# Side-chain substitutions in a nanobody directed at CutA

A binder at this site on the divalent-cation tolerance protein CutA, from Pleistophoridae, faces a mixed chemical problem. Aromatic rings lie among acidic side chains and exposed backbone, so covering the nonpolar surface risks burying polar groups without partners. No experiment stands behind the structures or binding outcomes described here; all are computed predictions.

Target sequence: MDFPIIIFTTFPNEKEADSILKTLLDKKLVACAQKTFQVESKYLWNGRVETDREVQTKMTTFHGYIPQIERVMSEMHSYDVYQFIVVKLDYVNEKYLKWMKEVIDSNKE

Starting nanobody: QVQLVETGGGLVQPGGSLRLSCTASGFTFSNYSMTWYRQAPGKQRELVAVIKADGLIKNYTDSVRGRFTISRDNTKNMVYLQMNSLKPEDTAVYYCNVPRPRSWGQGTQVTVSS

Backbone model:
Amino acid sequence: MDFPIIIFTTFPNEKEADSILKTLLDKKLVACAQKTFQVESKYLWNGRVETDREVQTKMTTFHGYIPQIERVMSEMHSYDVYQFIVVKLDYVNEKYLKWMKEVIDSNKE
Amino acid sequence: QVQLVETGGGLVQPGGSLRLSCTASGFTFSNYSMTWYRQAPGKQRELVAVIKADGLIKNYTDSVRGRFTISRDNTKNMVYLQMNSLKPEDTAVYYCNVPRPRSWGQGTQVTVSS
């Protein structure tokens, strides 16, 4: 049985985030997404702490869509190693979960 | 120390072509994706093209798709942007960029004008 998840990822700028989110929403691979603009990211790279300003996104969807979402990310994301962290949702209120299923399962081809 | 130096900008008539080059140093070039960005006067810097480290995956913003081609030569530490069918709206400073860790060149001016 498929289950609801949140996916966290980051982008170098808002335009890249918007382009990728538009693609994911148009393909009905995610039900919704939120952008947090701007976040300061600190990370280790070649033995040093690097600092960049990024756009963080939170995408709400179901586990079964991960392979298709990763395909879009690998093709469109400008990073070679991008964040893609999945959190399984313990609880989603009934009306919201129903809405998620309806918008993603609205396959009308 | 990461260094990116763009060359090849200039003045060109509409319909013309230019090829931009970016020389990279101070890092293992073949391990990194490279991008071209541009910034027109009074506008935000926008992504133009991406090429992944292995040179196989390329992506373009819609306004340049079919006219511009990004490429790389990992033996020379070079990334290129071939710009064909240039339009006045392509007028901008073009920047070479490493997306992560983020680094920018100083840019090269492209002006498309009759």

Numbering runs sequentially along each chain and follows no antibody scheme. All substitutions are in the nanobody, and CutA residues are marked as target residues. Each variant is made from and compared with the parent sequence, meaning the best design up to that point.

## Contacts across the CDRs

The first variant, T35H with I57F, has weaker predicted binding. In the parent, T35 of CDR1 only grazes target S78, and I57 of CDR2 rests against target E75. Both replacements add rings that may be hard to accommodate, but the variant cannot be placed reliably enough to tell.

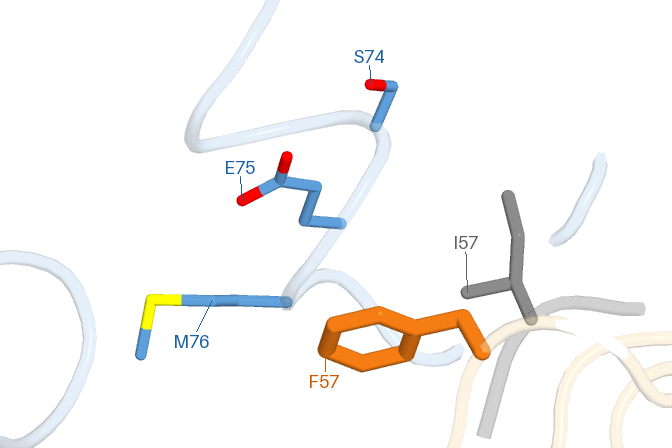
I57F beside target S74, E75 and M76, with the old side chain in gray, the new one in orange and target residues in blue. Here and below, any dashes link polar atoms that lie close in one sampled model; a bond that most other predictions lack is treated as absent in the text.

K52Y with R100T makes predicted binding much weaker, and no dependable complex emerges. K52 in CDR2 hydrogen-bonds to the backbone of target S74, H77 and Y79, where a helix gives way to a loop. Tyrosine probably cannot replace an ammonium group among these carbonyls. Threonine also lacks the reach of R100, which extends from CDR3 along target Y43, W45 and Y79 and bonds to the target V81 backbone.

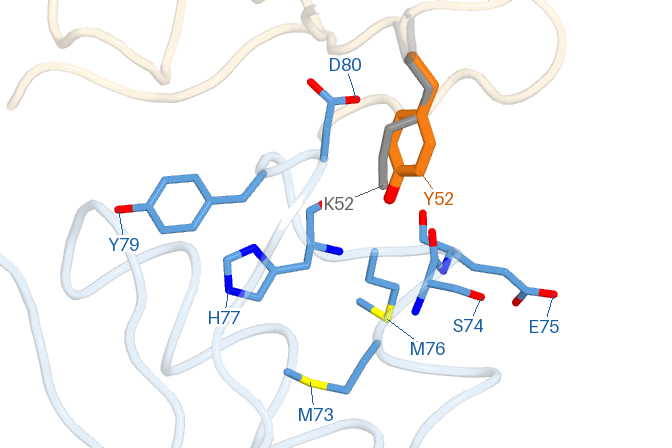
K52Y, laid onto the parent's pose, near target S74, H77 and Y79.

Predicted binding is also much weaker for Y32K, V50Y and R100Y together. The substitutions remove a CDR1 ring that contacts and hydrogen-bonds to target W45, enlarge the CDR2 residue facing target S78, and again replace R100. With the pose uncertain, their effects cannot be separated.

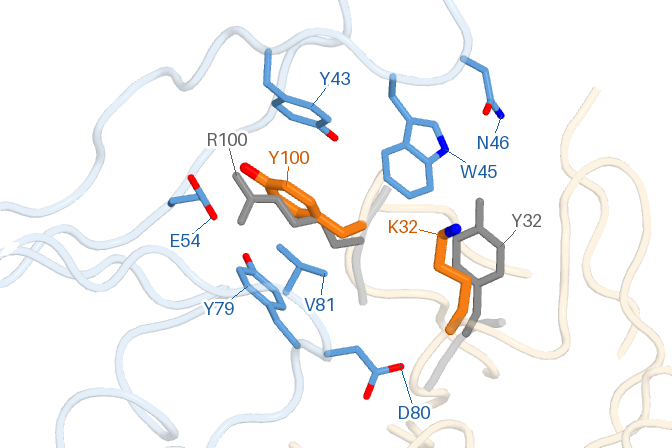
R100Y and Y32K with target Y43, W45 and Y79.

Combining N31D and R102N weakens predicted binding and leaves the placement unresolved. N31 in CDR1 lies at the edge of target D80, which an aspartate could repel. R102 in CDR3 lies against target P12 and D52 and hydrogen-bonds to target Y79 and the R53 backbone, a span probably too long for asparagine.

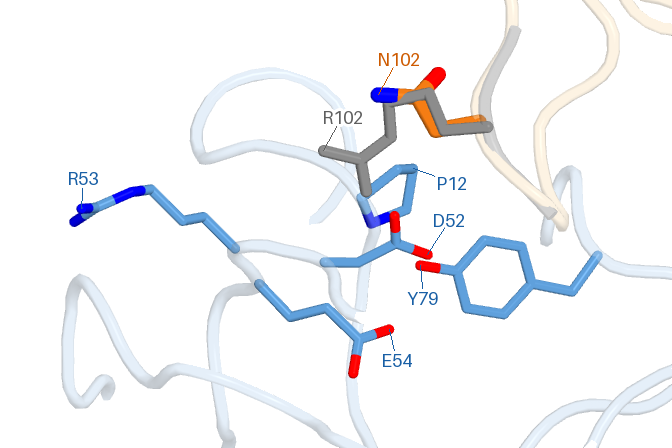
R102N among target P12, D52, R53 and Y79.

## The target loop and the aromatic patch

With S33A and V50F, predicted binding is stronger, and this variant becomes the parent sequence. Valine reaches only target S78, whereas phenylalanine covers target M76, H77 and S78. In CDR1, A33 gives up serine's hydrogen bonds to target D80 but stays against it. Nanobody K52 now touches that aspartate too, and nanobody A53 bonds to it through its backbone. Broader coverage with compensated hydrogen bonding plausibly explains the gain.

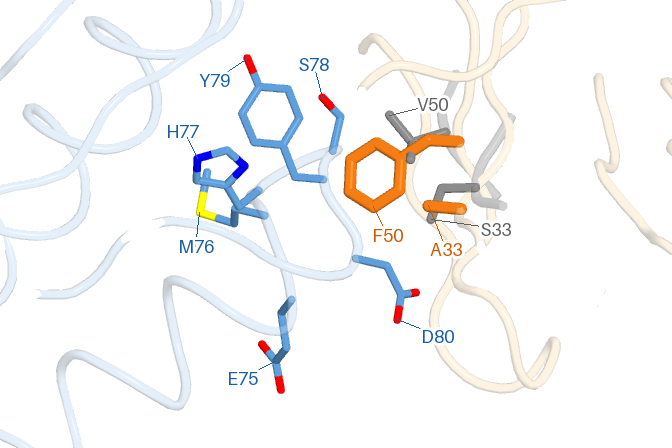
V50F and S33A along target M76, H77, S78 and D80.

F27W, R100I and P101W yield much weaker predicted binding. In this parent, F27 of CDR1 contacts target W45, P101 of CDR3 sits against target Y43 and W45, and R100 forms a salt bridge with target E54. Isoleucine cannot keep that bridge, and the tryptophans may crowd the patch, although no trustworthy pose is available to confirm it.

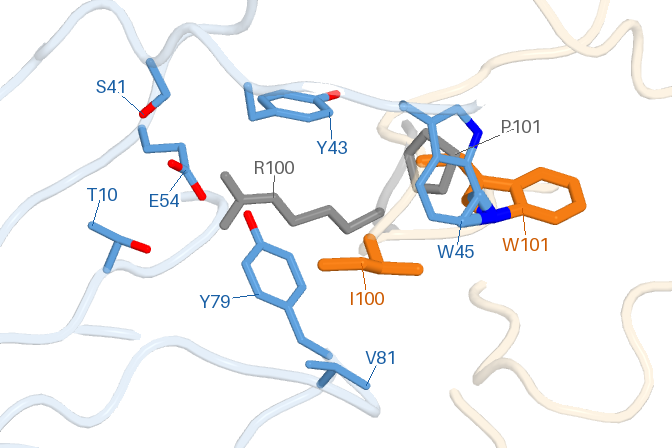
R100I and P101W near target Y43, W45 and E54.

The variant carrying T35R, F50L and N59E is predicted to bind much more weakly, with no settled placement. It puts a long cation near target S78 and shrinks the side chain covering target M76 to S78. It also swaps N59 of CDR2, which bonds to the backbone of target E75, for an acid that this glutamate could repel.

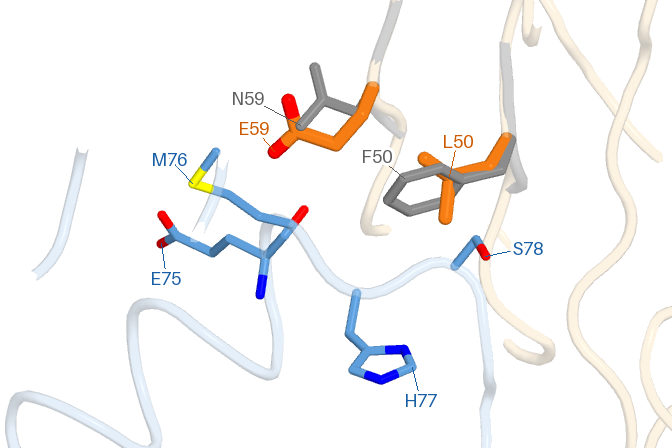
F50L and N59E, laid onto the parent's pose, beside target E75, M76, H77 and S78.

For T35Y with R100M, predicted binding is again much weaker and the orientation doubtful. Methionine keeps much of arginine's length but offers no charge to target E54. Tyrosine adds considerable bulk near target S78, so either change could be responsible.

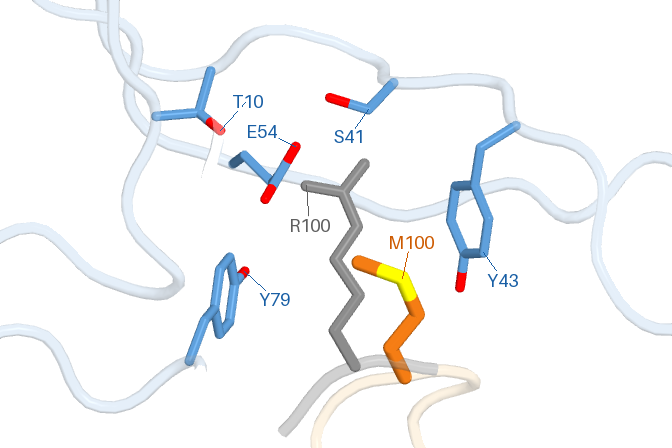
R100M with target Y43, E54 and Y79.

N59S and P101K together leave predicted binding much weaker. Serine may fall short of the target E75 backbone, and lysine replaces a compact, rigid ring against target Y43 and W45 with a flexible charged chain. Both explanations are tentative because the complex is poorly defined.

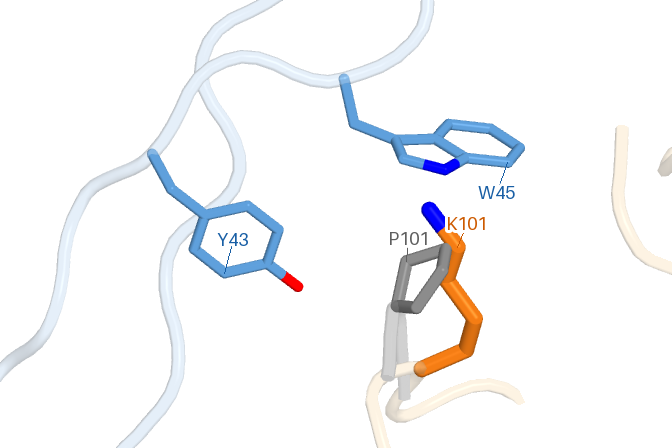
P101K, laid onto the parent's pose, next to target Y43 and W45.

Much weaker predicted binding also follows Y32G, R100K and P101I, again without a reliable pose. Glycine removes the Y32 contacts with target W45, and isoleucine drops proline's backbone constraint. Lysine preserves the charge near target E54 but not arginine's flat guanidinium group. Keeping that charge is not enough in this combination.

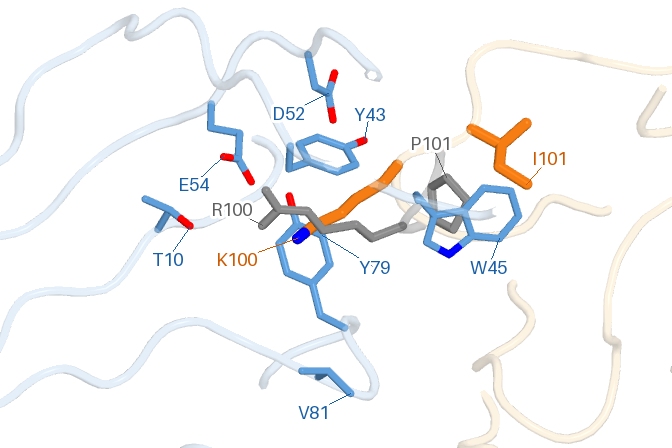
R100K and P101I near target Y43, W45, E54 and Y79.

## The helix end and the interface rim

G26P with N59R strengthens predicted binding, and both substitutions pass into the parent sequence. Position 26 in CDR1 has no persistent target contact before or after. R59 exchanges the hydrogen bond to the target E75 backbone for contact with target M76, a nonpolar side chain suited to arginine's long stem. Elsewhere, nanobody Y32 gains a hydrogen bond to target N46, and nanobody P99 regains contact with target S78.

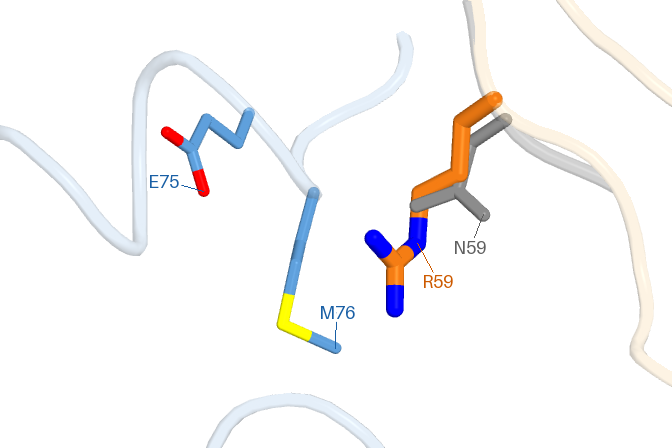
N59R beside target E75 and M76.

Y32K, T35V and P99E give stronger predicted binding and are carried forward together. K32 loses tyrosine's hydrogen bonds and only brushes target W45 and D80, while nanobody F27 gains contact with W45 and A33 with target Y79. V35, like threonine, hardly reaches target S78. In CDR3, E99 lies against target P12 and Y79 where proline met S78 and Y79, but its charge approaches target D52. Nanobody R102 also loses contacts with P12 and Y79, so the contacts do not clearly explain the gain.

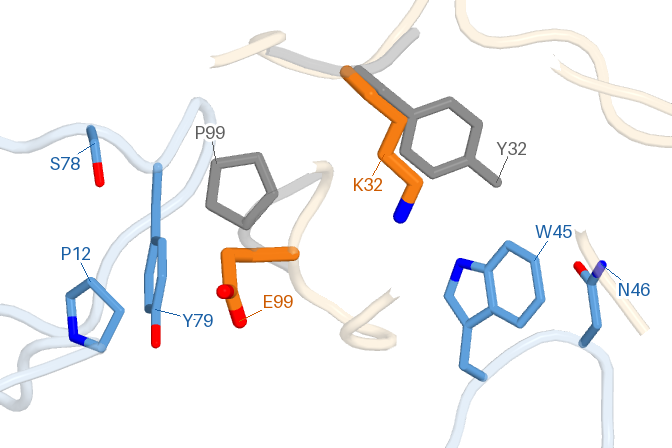
P99E and Y32K with target P12, W45, N46 and Y79.

N31V leaves predicted binding essentially unchanged and is not kept. The marginal contact with target D80 disappears, as does that of nanobody F27 with target W45, while nanobody R102 gains a backbone hydrogen bond to target D52. Position 31 appears peripheral.

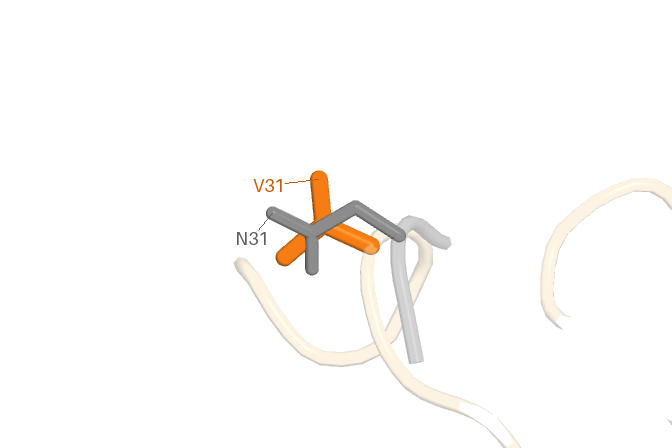
N31V, with no target residue close enough to be drawn.

## CDR2 and its neighbors along the target loop

Predicted binding is much weaker with K52R and R59H. R52 retains the hydrogen bonds to the backbone of target S74, H77 and Y79, and H59 still touches target M76. However, nonpolar contact with target Y79 is lost at both positions 52 and 33, and nanobody F27 leaves target W45. The larger guanidinium may fit less snugly, or losing the charge at 59 may matter near target E75. The modest contact changes do not settle this.

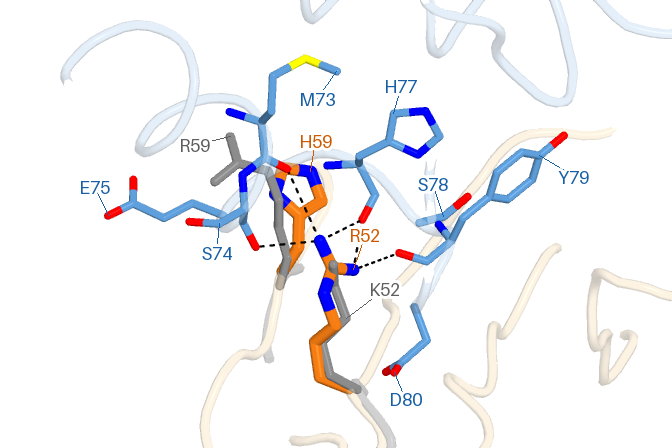
K52R and R59H with target S74, E75, H77, Y79 and D80.

The reversions A33S and F50V weaken predicted binding. Serine hydrogen-bonds to target D80 and to the backbone of target S78 and D80, but valine loses target M76 and H77, and nanobody F27 again leaves target W45. The added hydrogen bonds apparently do not repay the lost coverage. The A33 and F50 pair is thus favored in two backgrounds, although neither residue is tested alone.

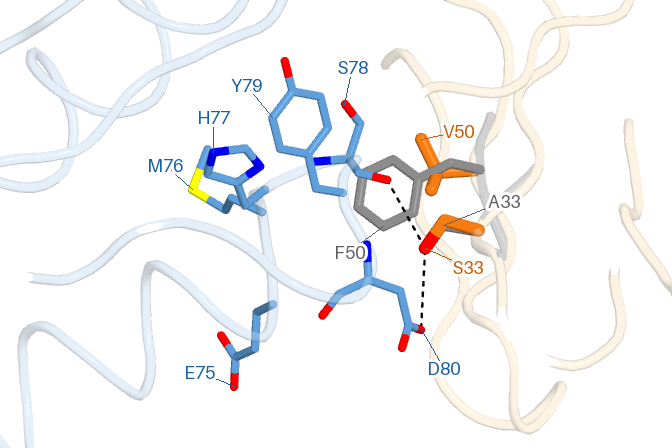
A33S and F50V along target M76, H77, S78 and D80.

## CDR3 and CDR1 around the aromatic patch

R100L alone makes predicted binding much weaker. Leucine touches target Y43, D52 and Y79, whereas arginine in this parent contacts only Y43. Nanobody E99 shifts toward target D80 and V81, framework Y37 loses its hydrogen bond to target N13, and nanobody R102 loses contact with target D52. Arginine's shape and charge may hold CDR3 in register on this acidic surface, a reading consistent with every other variant at position 100.

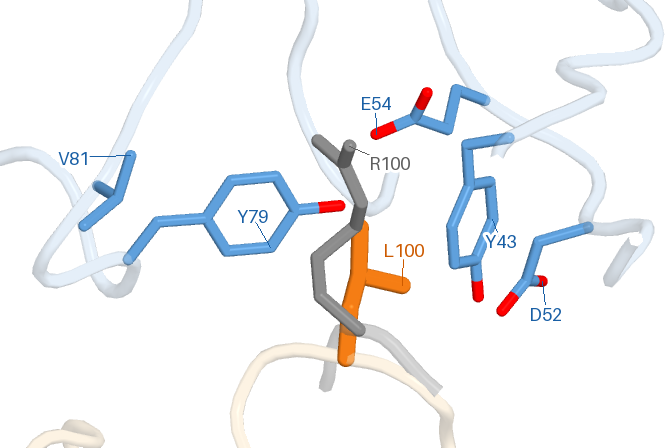
R100L among target Y43, D52, E54 and Y79.

With V35T and P101R, predicted binding is much weaker and no convincing pose is found. The first substitution is conservative and affects a marginal contact with target S78. The second removes the proline lying against target W45 and E50, making it the likelier cause, though it is not isolated.

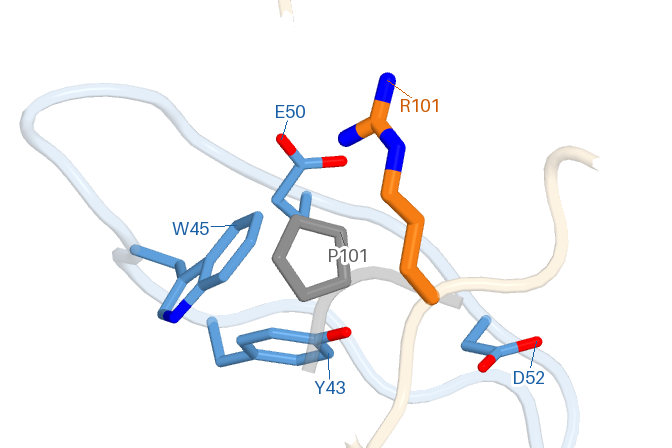
P101R near target Y43, W45, E50 and D52.

Restoring glycine with P26G gives stronger predicted binding, and the change is kept. G26 lightly touches target W45, where proline has no lasting contact, and nanobody R102 gains a backbone hydrogen bond to target D52. Added flexibility may help CDR1 settle. The result suggests that the earlier gain from G26P with N59R comes from the arginine, although the background has since changed.

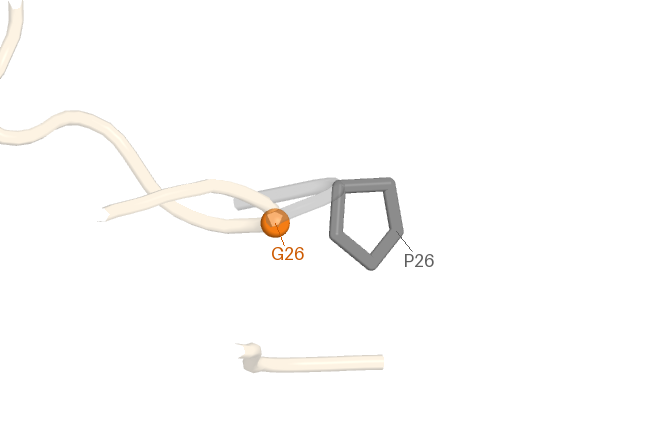
P26G, with no target residue close enough to be drawn.

## The resulting interface

This variant is the best overall, with a confidently modelled interface and much stronger predicted binding than the starting nanobody. It carries Y32K, S33A, T35V, V50F, N59R and P99E.

Final sequence: QVQLVETGGGLVQPGGSLRLSCTASGFTFSNKAMVWYRQAPGKQRELVAFIKADGLIKRYTDSVRGRFTISRDNTKNMVYLQMNSLKPEDTAVYYCNVERPRSWGQGTQVTVSS

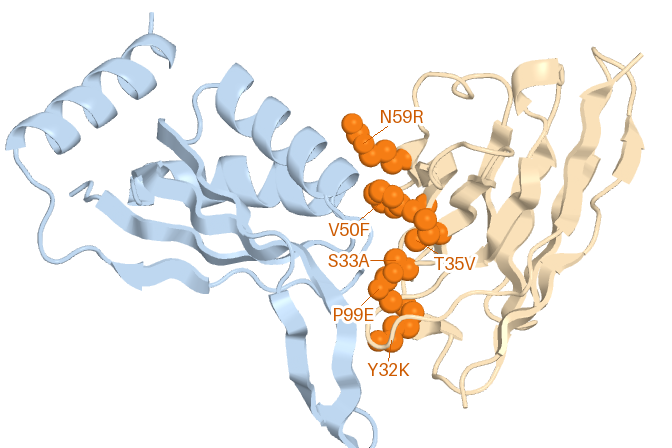
The final complex, with the target in pale blue, the nanobody in pale orange and side chains that differ from the start as orange spheres.

Along the target's helix end and loop, the predictions favor a lysine at nanobody position 52 to bond to the backbone of target S74, H77 and Y79. They also favor phenylalanine at 50 over target M76 to S78, paired with a small alanine at 33 against target Y79 and D80, and a long arginine at 59 against target M76.

On the aromatic patch, the clearest preference is for R100, which in the final model lies along target Y43 and Y79 and pairs with target E54. The rigid P101 and aromatic F27 cover target W45, and R102 reaches the backbone of target P12 and R53. Framework Y37 and Q44 add hydrogen bonds to target N13 and K15. Glycine is preferred to proline at 26, position 31 tolerates valine, and K32, V35 and E99 are supported only as a group.

The predictions argue against replacing R100. They also disfavor replacing K52, P101 or R102 and adding bulk at 35, although these changes are tested only in combination. Neither conserved charge nor extra contacts ensures stronger predicted binding at this site.